Antibody Fv design against a bacterial CopG family transcriptional regulator

The target was a CopG family transcriptional regulator from bacteria, possibly a single domain of it: MEQRIGIVAIIIDRPASVADVNLILHEHADLIVGRMGLPKAAPGIAVISLVVLGYQDKISSLSGKLGQVSGVVCNTVYSKHRVDA

The starting Fv, with VH and VL each numbered sequentially: VH: DVQLQESGPSLVKPSQTLSLTCSVTGDSIRNHRWSWIRKFPGNRLEYMGFVYSEDDLNYNPSLKSRISITRDTSKNQYYLDLNSVTTEDTATYYCANLLKGYWGQGTLVTVSA VL: DIVLTQSPATLSVTPGNSVSLSCRASQSVIDLLHWYQQKSHESPRLLIKYASSRMSGIPSRFSGSGSGTDFTLSINSVETEDFGMYFCQQVVSYPYTFGGGTKLEIK

Predicted structure:
């Protein structure tokens, strides 16, 4: 019954994939408490960093869907701290 | 419209290498992960692997070092090489873009002496 | 590897009736499960992404539900064009394994 707080790191090496990533983020907007994006972190490379708060399964669904998008590498780092609502 | 078409031999002898080509039209293969899946007699499907780049590819461990999936972006094609085949590799082979749900029509490859 | 067990292996139905097809995973796949239809002489057709998201162009009589290890594809009022094979696939971890399939046939 406890929520997790974490950081989802997203590296996109295909600019055409950014639209697909944004659609997935929109679908899971209730998990996202903060977002930082660099659309040109390097030539042809976009980076998005998310602060997420939600149940483990919901965050795992988000990261799993992101990992399906071509040219996208996604990794999640969780705090050891659990957040009671 | 995106179309995928498998091509290659329909008959391969045991111990040889099975080599297939997937030709893609309507999109650049640079844009997606491209998979190979095979369907054995008896309707069993096996995910074989995908290629996107040299640093972003994956092979089914059951195929170990027998499998290689490569691409040629200038021809808009990607390839399957399966080494040291046996009769157990007889199957219909599909190329696919799983994320978008695009599949080729499949090619039956029979491994027989 | 994650094993997906589909049941029944064969399902006979009269057109107009409703059916449910089962897919059970050997471990949790969260909601990262897809459903495919394959008719005779055709390639697999993606019906449902991520357990419940119907693909564009798929009739509303198809619906998916479940999470974790137990998943269901429901077909409300089966039509004659629906007969064929149905497969589930997990996309949580490589290799992206498939279930053994359910054959939907006319009773």
């Amino acid at each position: 019954m406890e929520q997790r707080i974490g950081i989802v790191a997203i590296i996109i090496d295909r600019p055409a994939s950014v639209a697909d990533v944004n659609l997935i983020l929109h679908e899971h907007a209730d998990l996202i408490v903060g977002r930082m994006g660099l659309p040109k972190a390097a030539p042809g490379i976009a980076v998005i960093s998310l602060v997420v708060l939600g149940y483990q399964d919901k965050i795992s669904s988000l990261s799993g869907k992101l990992g399906q998008v071509s040219g996208v590498v996604c990794n999640t780092v969780y705090s050891k701290h659990r957040v009671d609502a | 419209d995106v179309q995928l078409q498998e091509s290659g031999p329909s008959l391969v002898k045991p111990s040889q290498t099975l080599s297939l080509t997937c030709s893609v039209t309507g999109d650049s293969i640079r844009n997606h992960r491209w998979s190979w899946i095979r369907k054995f007699p008896g309707n069993r499907l096996e995910y074989m692997g995908f290629v996107y780049s040299e640093d972003d590819l994956n092979y089914n461990p059951s195929l170990k070092s027998r499998i290689s999936i490569t691409r040629d972006t200038s021809k808009n094609q990607y390839y399957l090489d399966l080494n040291s085949v046996t009769t157990e590799d007889t199957a219909t082979y599909y190329c696919a873009n799983l994320l978008k749900g695009y599949w080729g029509q499949g090619t039956l490859v029979t491994v027989s002496a | 590897d994650i094993v997906l067990t589909q049941s029944p292996a064969t399902l006979s139905v009269t057109p107009g009736n409703s059916v449910s097809l089962s897919c059970r995973a050997s471990q949790s796949v969260i909601d990262l499960l897809h459903w495919y239809q394959q008719k005779s002489h055709e390639s697999p057709r993606l019906l449902i992404k991520y357990a419940s998201s119907r693909m564009s162009g798929i009739p509303s009589r198809f619906s998916g539900s479940g999470s974790g290890t137990d998943f269901t594809l429901s077909i409300n009022s089966v039509e004659t064009e629906d007969f064929g094979m149905y497969f589930c696939q997990q996309v949580v971890s490589y290799p992206y394994t498939f279930g053994g399939g359910t054959k939907l046939e006319i009773k």

All structures and mutation effects were inferred from computational predictions, and none was measured.

The first step was VH Tyr52Ser/Leu99Phe. Tyr52, in CDR-H2, lay against the target's Ser70 and Gly71, and Leu99, in CDR-H3, against its Gln68. If both mutations were introduced, binding was predicted to improve, and the pair became the running best. Ser52 hydrogen-bonded to target Arg14 and Ser70, while Phe99 spread across target Asp20, Gln68 and Val69. Elsewhere, VL Leu32 reached target Lys65, and VH Arg33 lost a backbone hydrogen bond to target Ser70. Either the new polar bonds or the broader ring could have supplied the gain.

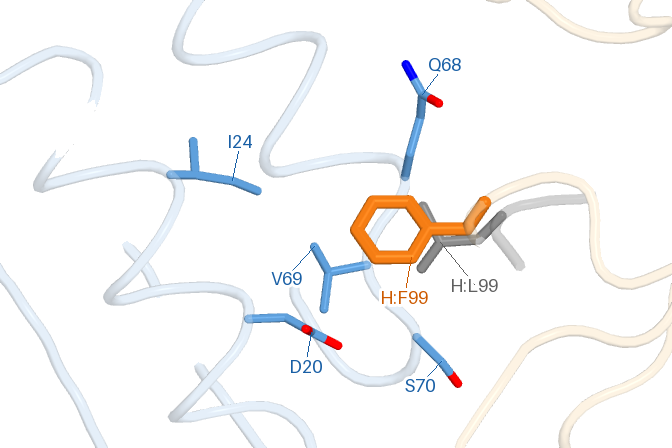
VH Leu99Phe near target Asp20, Gln68 and Val69, with the old side chain gray, the new one orange and target residues blue. Each close-up shows one of several predicted models, with close polar atoms joined by dashes; the text goes by what most predictions agree on, which may be fewer bonds.

VH Arg33Tyr replaced a CDR-H1 side chain that hydrogen-bonded to the backbone of target Gly67. Adding it was expected to make binding weaker, and it was dropped. Tyrosine rested on target Ser70 without that bond, suggesting that arginine's long, flexible hydrogen-bond donor suited the site better than a ring.

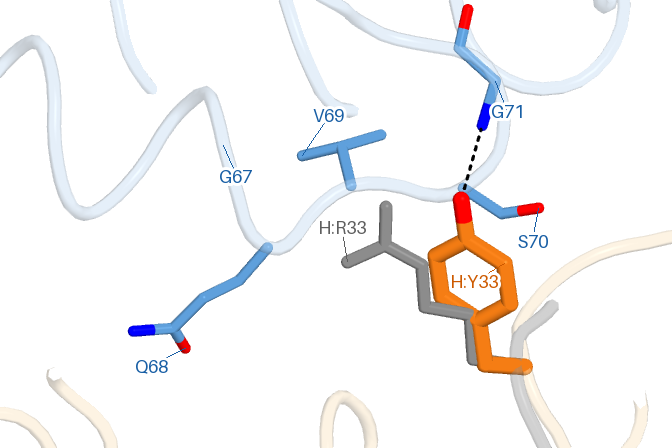
VH Arg33Tyr near target Gly67, Gln68 and Ser70.

Next came VH Arg30Ser/Asn31Tyr/Arg33Asn with VL Tyr96Phe. Arg30's backbone bonded to target Arg14, Asn31 grazed target Arg14, Ala16, Ser17 and Ser70, Arg33 bonded to target Gly67, and Tyr96 brushed target Gln68. The prediction flagged a large affinity loss, and the set was discarded. No reliable pose emerged. Shortening Arg33 was a plausible cause, but the effects could not be separated.

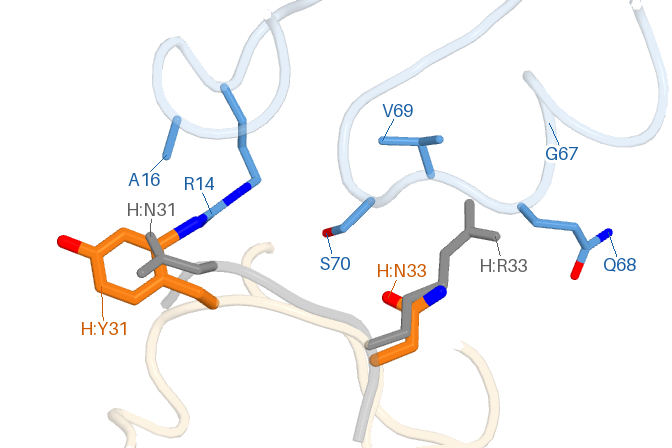
VH Arg33Asn and Asn31Tyr near target Arg14, Ala16, Gly67 and Ser70.

VH Asp56Asn neutralized a CDR-H2 residue in faint contact with target Ser70. With it in the binder, predicted binding weakened, so aspartate stayed. Asn56 made no lasting contact, and VL Ile30 lost its packing on target Asp57. A shift in docking was possible, though the local contacts explained little.

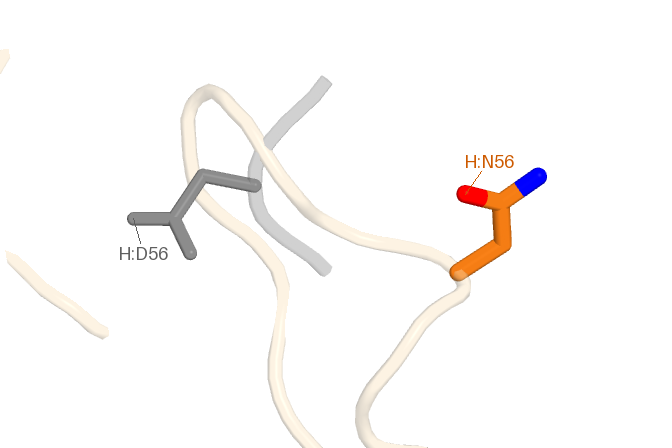
VH Asp56Asn, with the old binder laid onto the new pose and no target residue near enough to draw.

VL Ile30Glu changed a CDR-L1 residue that sat against target Asp57, Ser60 and Ser61. Adding it was expected to make binding much weaker, and it was not kept. The complex could no longer be placed with confidence, probably because a carboxylate beside target Asp57 traded nonpolar packing for charge repulsion.

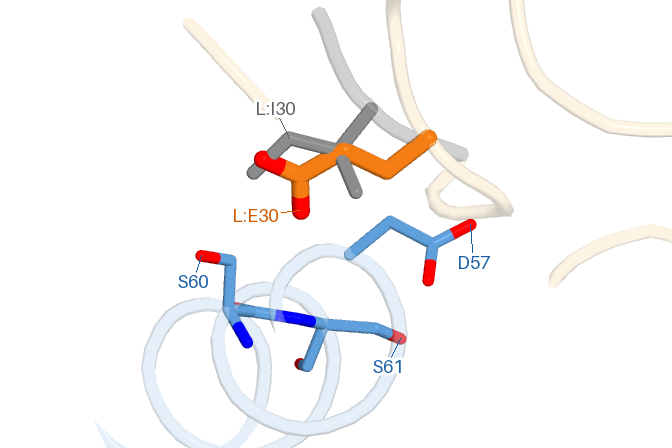
VL Ile30Glu near target Asp57, Ser60 and Ser61.

In VL Asp31Phe/Leu32Val, the original aspartate hydrogen-bonded to target Ser61 and the leucine covered target Gly64 and Lys65. The pair was flagged for a large predicted affinity loss and set aside. Its pose was uncertain. Phenylalanine could not supply the hydrogen bond and valine had less reach, and either might have been responsible.

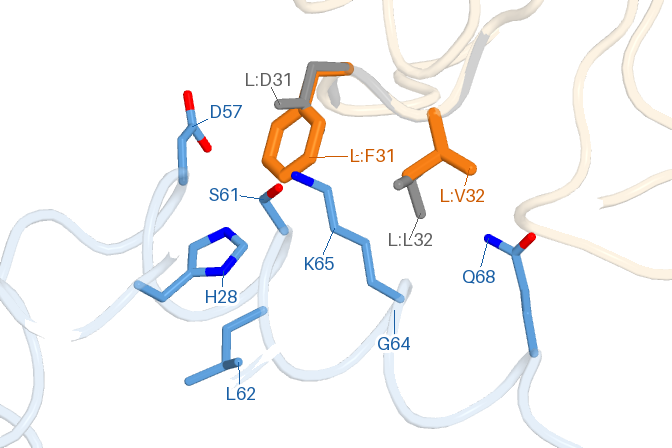
VL Leu32Val and Asp31Phe laid onto the earlier pose, near target Ser61, Gly64 and Lys65.

VL Ile30Leu revisited the side chain against target Asp57, Ser60 and Ser61. Once it was introduced, modelled binding improved, and it joined the running best. Leucine packed on target Asp57 and Ser60 but no longer on Ser61. Since it added no contact, the benefit may have come from differently placed branching in a side chain that remained nonpolar.

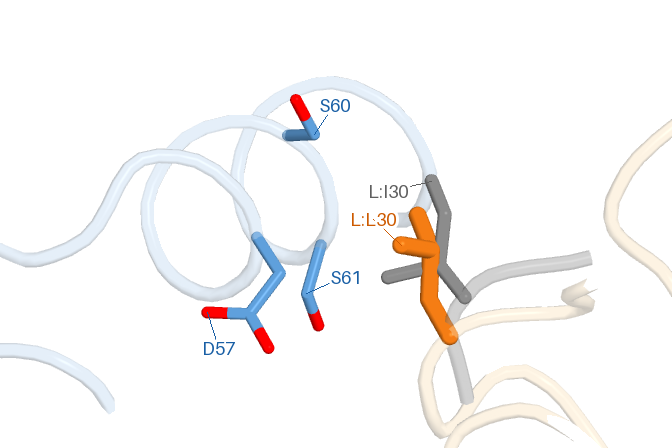
VL Ile30Leu near target Asp57, Ser60 and Ser61.

The following step combined VH Asn31Glu with VL Leu30Tyr/Asp31Ser/Val91Thr. Asn31 lightly touched the target around Arg14, and Leu30 lay on target Asp57 and Ser60. Asp31 bonded to target Ser61 and now formed a salt bridge with target Lys65, while Val91, in CDR-L3, met target Gln68 through packing and a backbone hydrogen bond. Adding the set was predicted to make binding far weaker, and the running best stood. No dependable pose remained. Losing the salt bridge or crowding VL position 30 might have contributed.

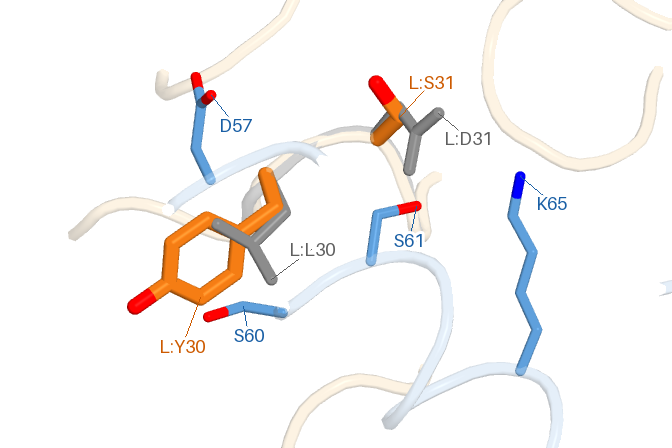
VL Leu30Tyr and Asp31Ser laid onto the earlier pose, near target Asp57, Ser60, Ser61 and Lys65.

VL Tyr96His altered the CDR-L3 ring that skimmed target Gln68. The prediction flagged an affinity gain, and the mutation was carried forward. Histidine had no persistent contact with the target, so the contacts did not explain the improvement.

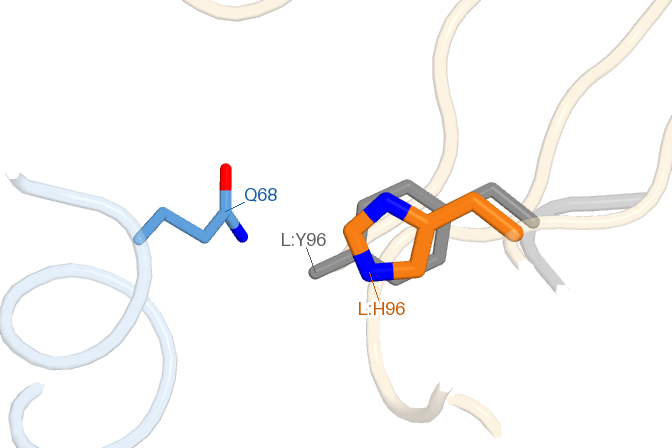
VL Tyr96His near target Gln68.

VH Arg33Asn/Phe99Leu was then tried with VL Asp31Asn/Leu32Ile. On the target, Arg33 engaged Gly67 and Ser70, Phe99 covered Asp20, Gln68 and Val69, Asp31 held Ser61 and Lys65, and Leu32 lay over Gly64 and Lys65. If these mutations were introduced, binding was expected to weaken sharply, and they were left out. The docking became unreliable. Contacts on both chains were disturbed at once, so no single mutation could be blamed.

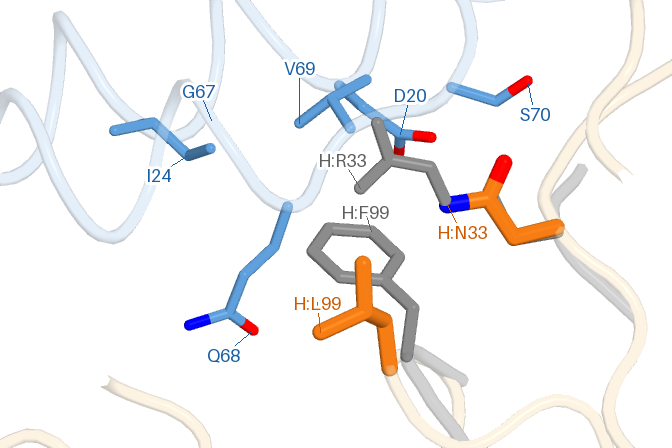
VH Phe99Leu and Arg33Asn laid onto the earlier pose, near target Asp20, Gly67, Gln68 and Val69.

VL Leu32Ile/Tyr50Val changed both residues packed against target Lys65. Leu32 also touched target Gly64, and Tyr50, in CDR-L2, hydrogen-bonded to target Gln68. Adding the pair made computed binding much weaker, and it was rejected. There was no trustworthy pose, perhaps because the beta-branched replacements covered the lysine's aliphatic stem poorly and offered the glutamine no side-chain bond.

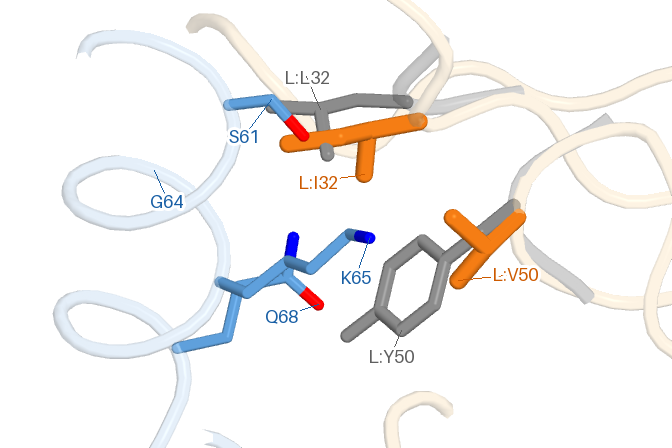
VL Leu32Ile and Tyr50Val laid onto the earlier pose, near target Gly64, Lys65 and Gln68.

VL Tyr50Arg changed only the tyrosine that contacted target Lys65 and Gln68. It was flagged for a large predicted affinity loss, so tyrosine remained. Again the binder found no convincing placement. Arginine may have been repelled by the lysine, and, like valine, it lacked the aromatic face that seemed to suit this site.

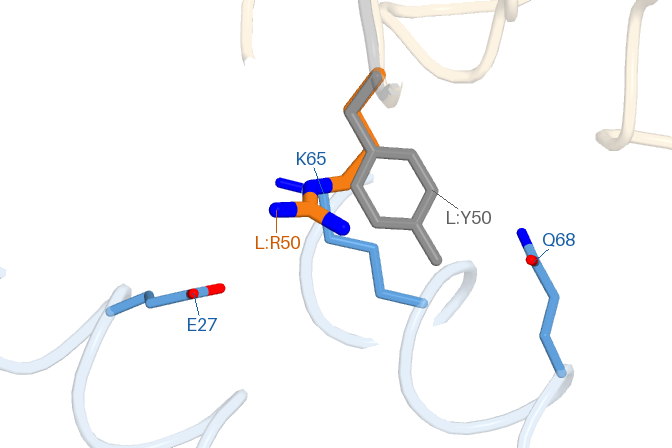
VL Tyr50Arg laid onto the earlier pose, near target Glu27, Lys65 and Gln68.

VH Asp55Glu lengthened a CDR-H2 residue with no stable target contact. With it introduced, predicted binding stayed about the same, and the running best was unchanged. Glutamate kept the charge and likewise did not engage the target.

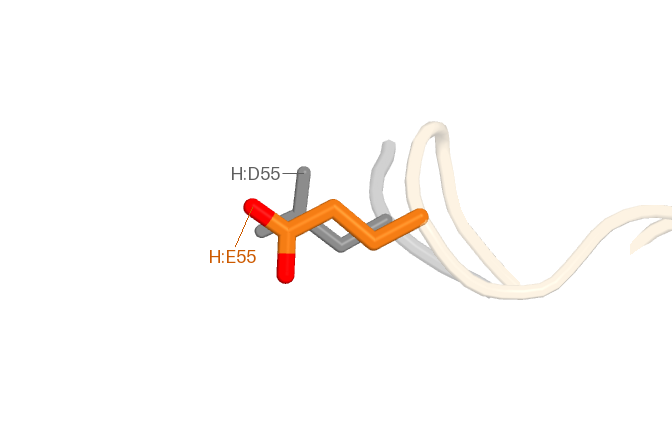
VH Asp55Glu, with no target residue near enough to draw.

VH Arg30Thr shortened the CDR-H1 residue whose backbone bonded to target Arg14. Adding it was expected to make binding essentially no different, and it was not adopted at this step. Threonine kept the bond, which apparently did not need the arginine side chain.

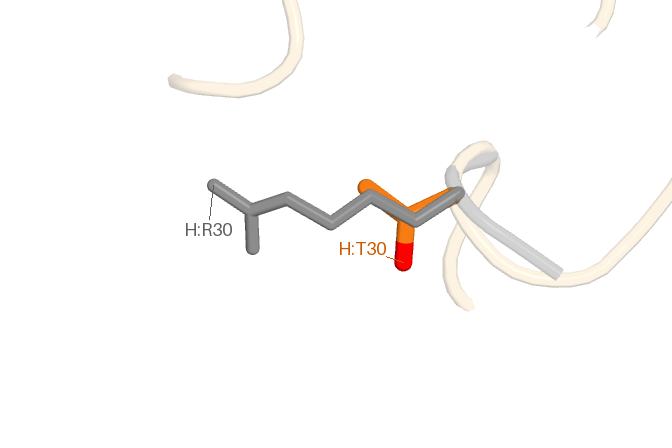
VH Arg30Thr, with no target residue near enough to draw.

VH Arg30Glu reversed the charge at that same backbone contact with target Arg14. The prediction flagged little change in affinity, and arginine stayed. The bond survived again, suggesting that side-chain charge mattered little here.

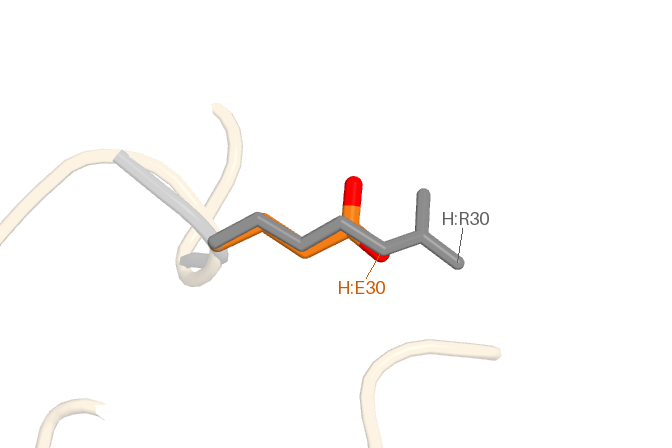
VH Arg30Glu, with no target residue near enough to draw.

VH His32Gln replaced a CDR-H1 ring in glancing contact with target Arg14, Asp20 and Ser70. If it was introduced, modelled binding weakened, so histidine was retained. Gln32 gained a backbone hydrogen bond to target Ser70, which left the loss unexplained by the contacts. The ring may have helped shape the loop.

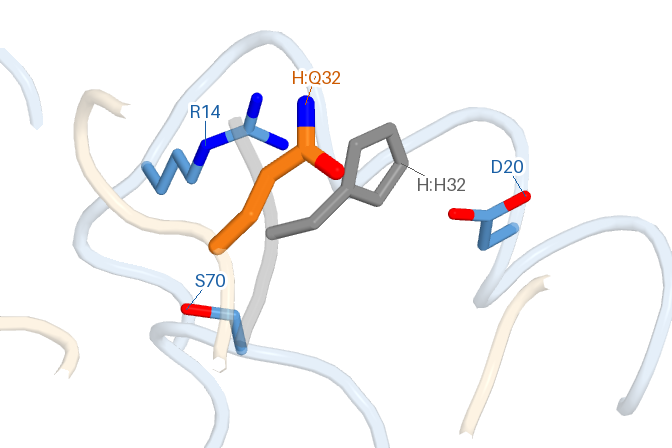
VH His32Gln near target Arg14, Asp20 and Ser70.

Another step joined VH Arg30Thr/Ser52Asp/Lys100Tyr to VL Val92Tyr. Arg30's backbone bonded to target Arg14, Ser52 bonded to target Arg14 and Ser70, Lys100 in CDR-H3 formed a salt bridge with target Asp20, and Val92 in CDR-L3 had no steady partner. Adding the set was predicted to make binding tighter, and it became the running best. Asp52 formed a salt bridge with target Arg14, packed against and bonded to target Ser70, and bonded to the backbone of target Gly71. Tyr100 both hydrogen-bonded to target Asp20 and rested against it. Thr30 only grazed target Arg14, and Tyr92 made no lasting contact. VH Arg33 exchanged packing on target Ser70 for a bond to the target's Gln68 backbone, while VL Leu32 left target Gly64. Asp52 and Tyr100 were the likeliest contributors, since Arg30Thr alone had been neutral, but neither was isolated.

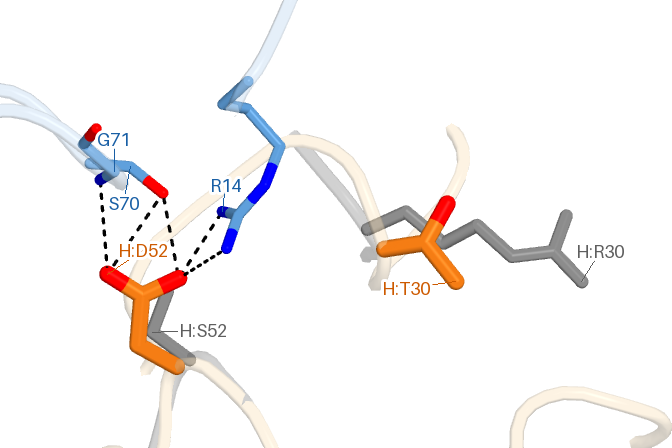
VH Ser52Asp and Arg30Thr with target Arg14, Ser70 and Gly71.

VL Val91Ile enlarged the residue that packed on target Gln68 and bonded to it through the backbone. The prediction flagged no real change in affinity, and valine was kept. Isoleucine preserved the packing but lost the bond, so either its extra bulk compensated or the bond contributed little.

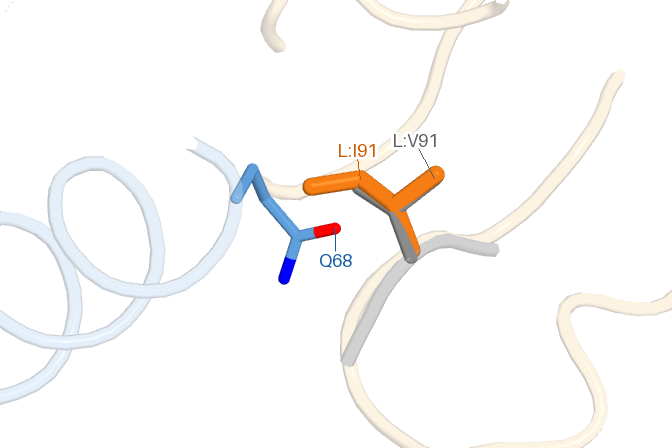
VL Val91Ile near target Gln68.

The best design overall carried VH Arg30Thr/Tyr52Asp/Leu99Phe/Lys100Tyr and VL Ile30Leu/Val92Tyr/Tyr96His. It had a confidently modelled interface and was predicted to bind far better than the start.

Its sequence was: VH: DVQLQESGPSLVKPSQTLSLTCSVTGDSITNHRWSWIRKFPGNRLEYMGFVDSEDDLNYNPSLKSRISITRDTSKNQYYLDLNSVTTEDTATYYCANLFYGYWGQGTLVTVSA VL: DIVLTQSPATLSVTPGNSVSLSCRASQSVLDLLHWYQQKSHESPRLLIKYASSRMSGIPSRFSGSGSGTDFTLSINSVETEDFGMYFCQQVYSYPHTFGGGTKLEIK

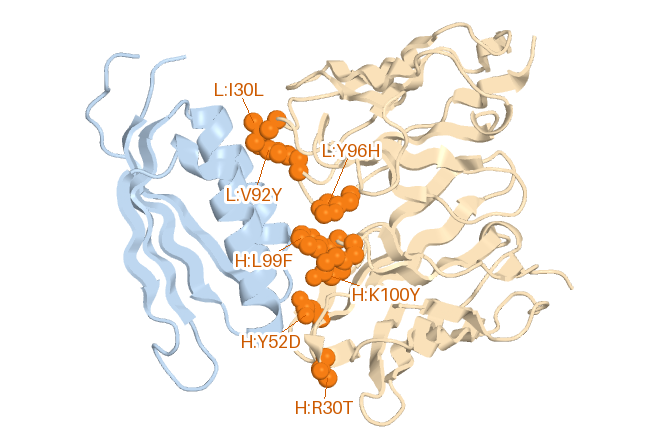
The final complex, with the target pale blue, the binder pale orange and side chains that differ from the start as orange spheres.

On the VH side, the predictions favored a small hydrogen-bonding residue at 52, with aspartate in the best design, facing the target's loop residues Arg14, Ser70 and Gly71. They favored Arg33 as a long donor to the target's Gly67 and Gln68 backbone, and aromatic rings at 99 and 100 around target Asp20, with Phe99 extending to target Gln68 and Val69. Support for positions 52, 99 and 100 came only from combined mutations.

On the VL side, they favored aliphatic Leu30 against target Asp57 and Ser60, Tyr50 against target Lys65, a branched nonpolar residue at 91 on target Gln68, and, for unclear reasons, His96. Acidic Asp31, paired with target Ser61 and Lys65, and nonpolar Leu32 also looked worth keeping, although neither was changed alone. VH 30 and 55 tolerated the single substitutions tried. The predictions argued against an acid at VL 30, arginine at VL 50, tyrosine at VH 33, and casual changes to VH His32 or Asp56, whose faint contacts understated their apparent importance.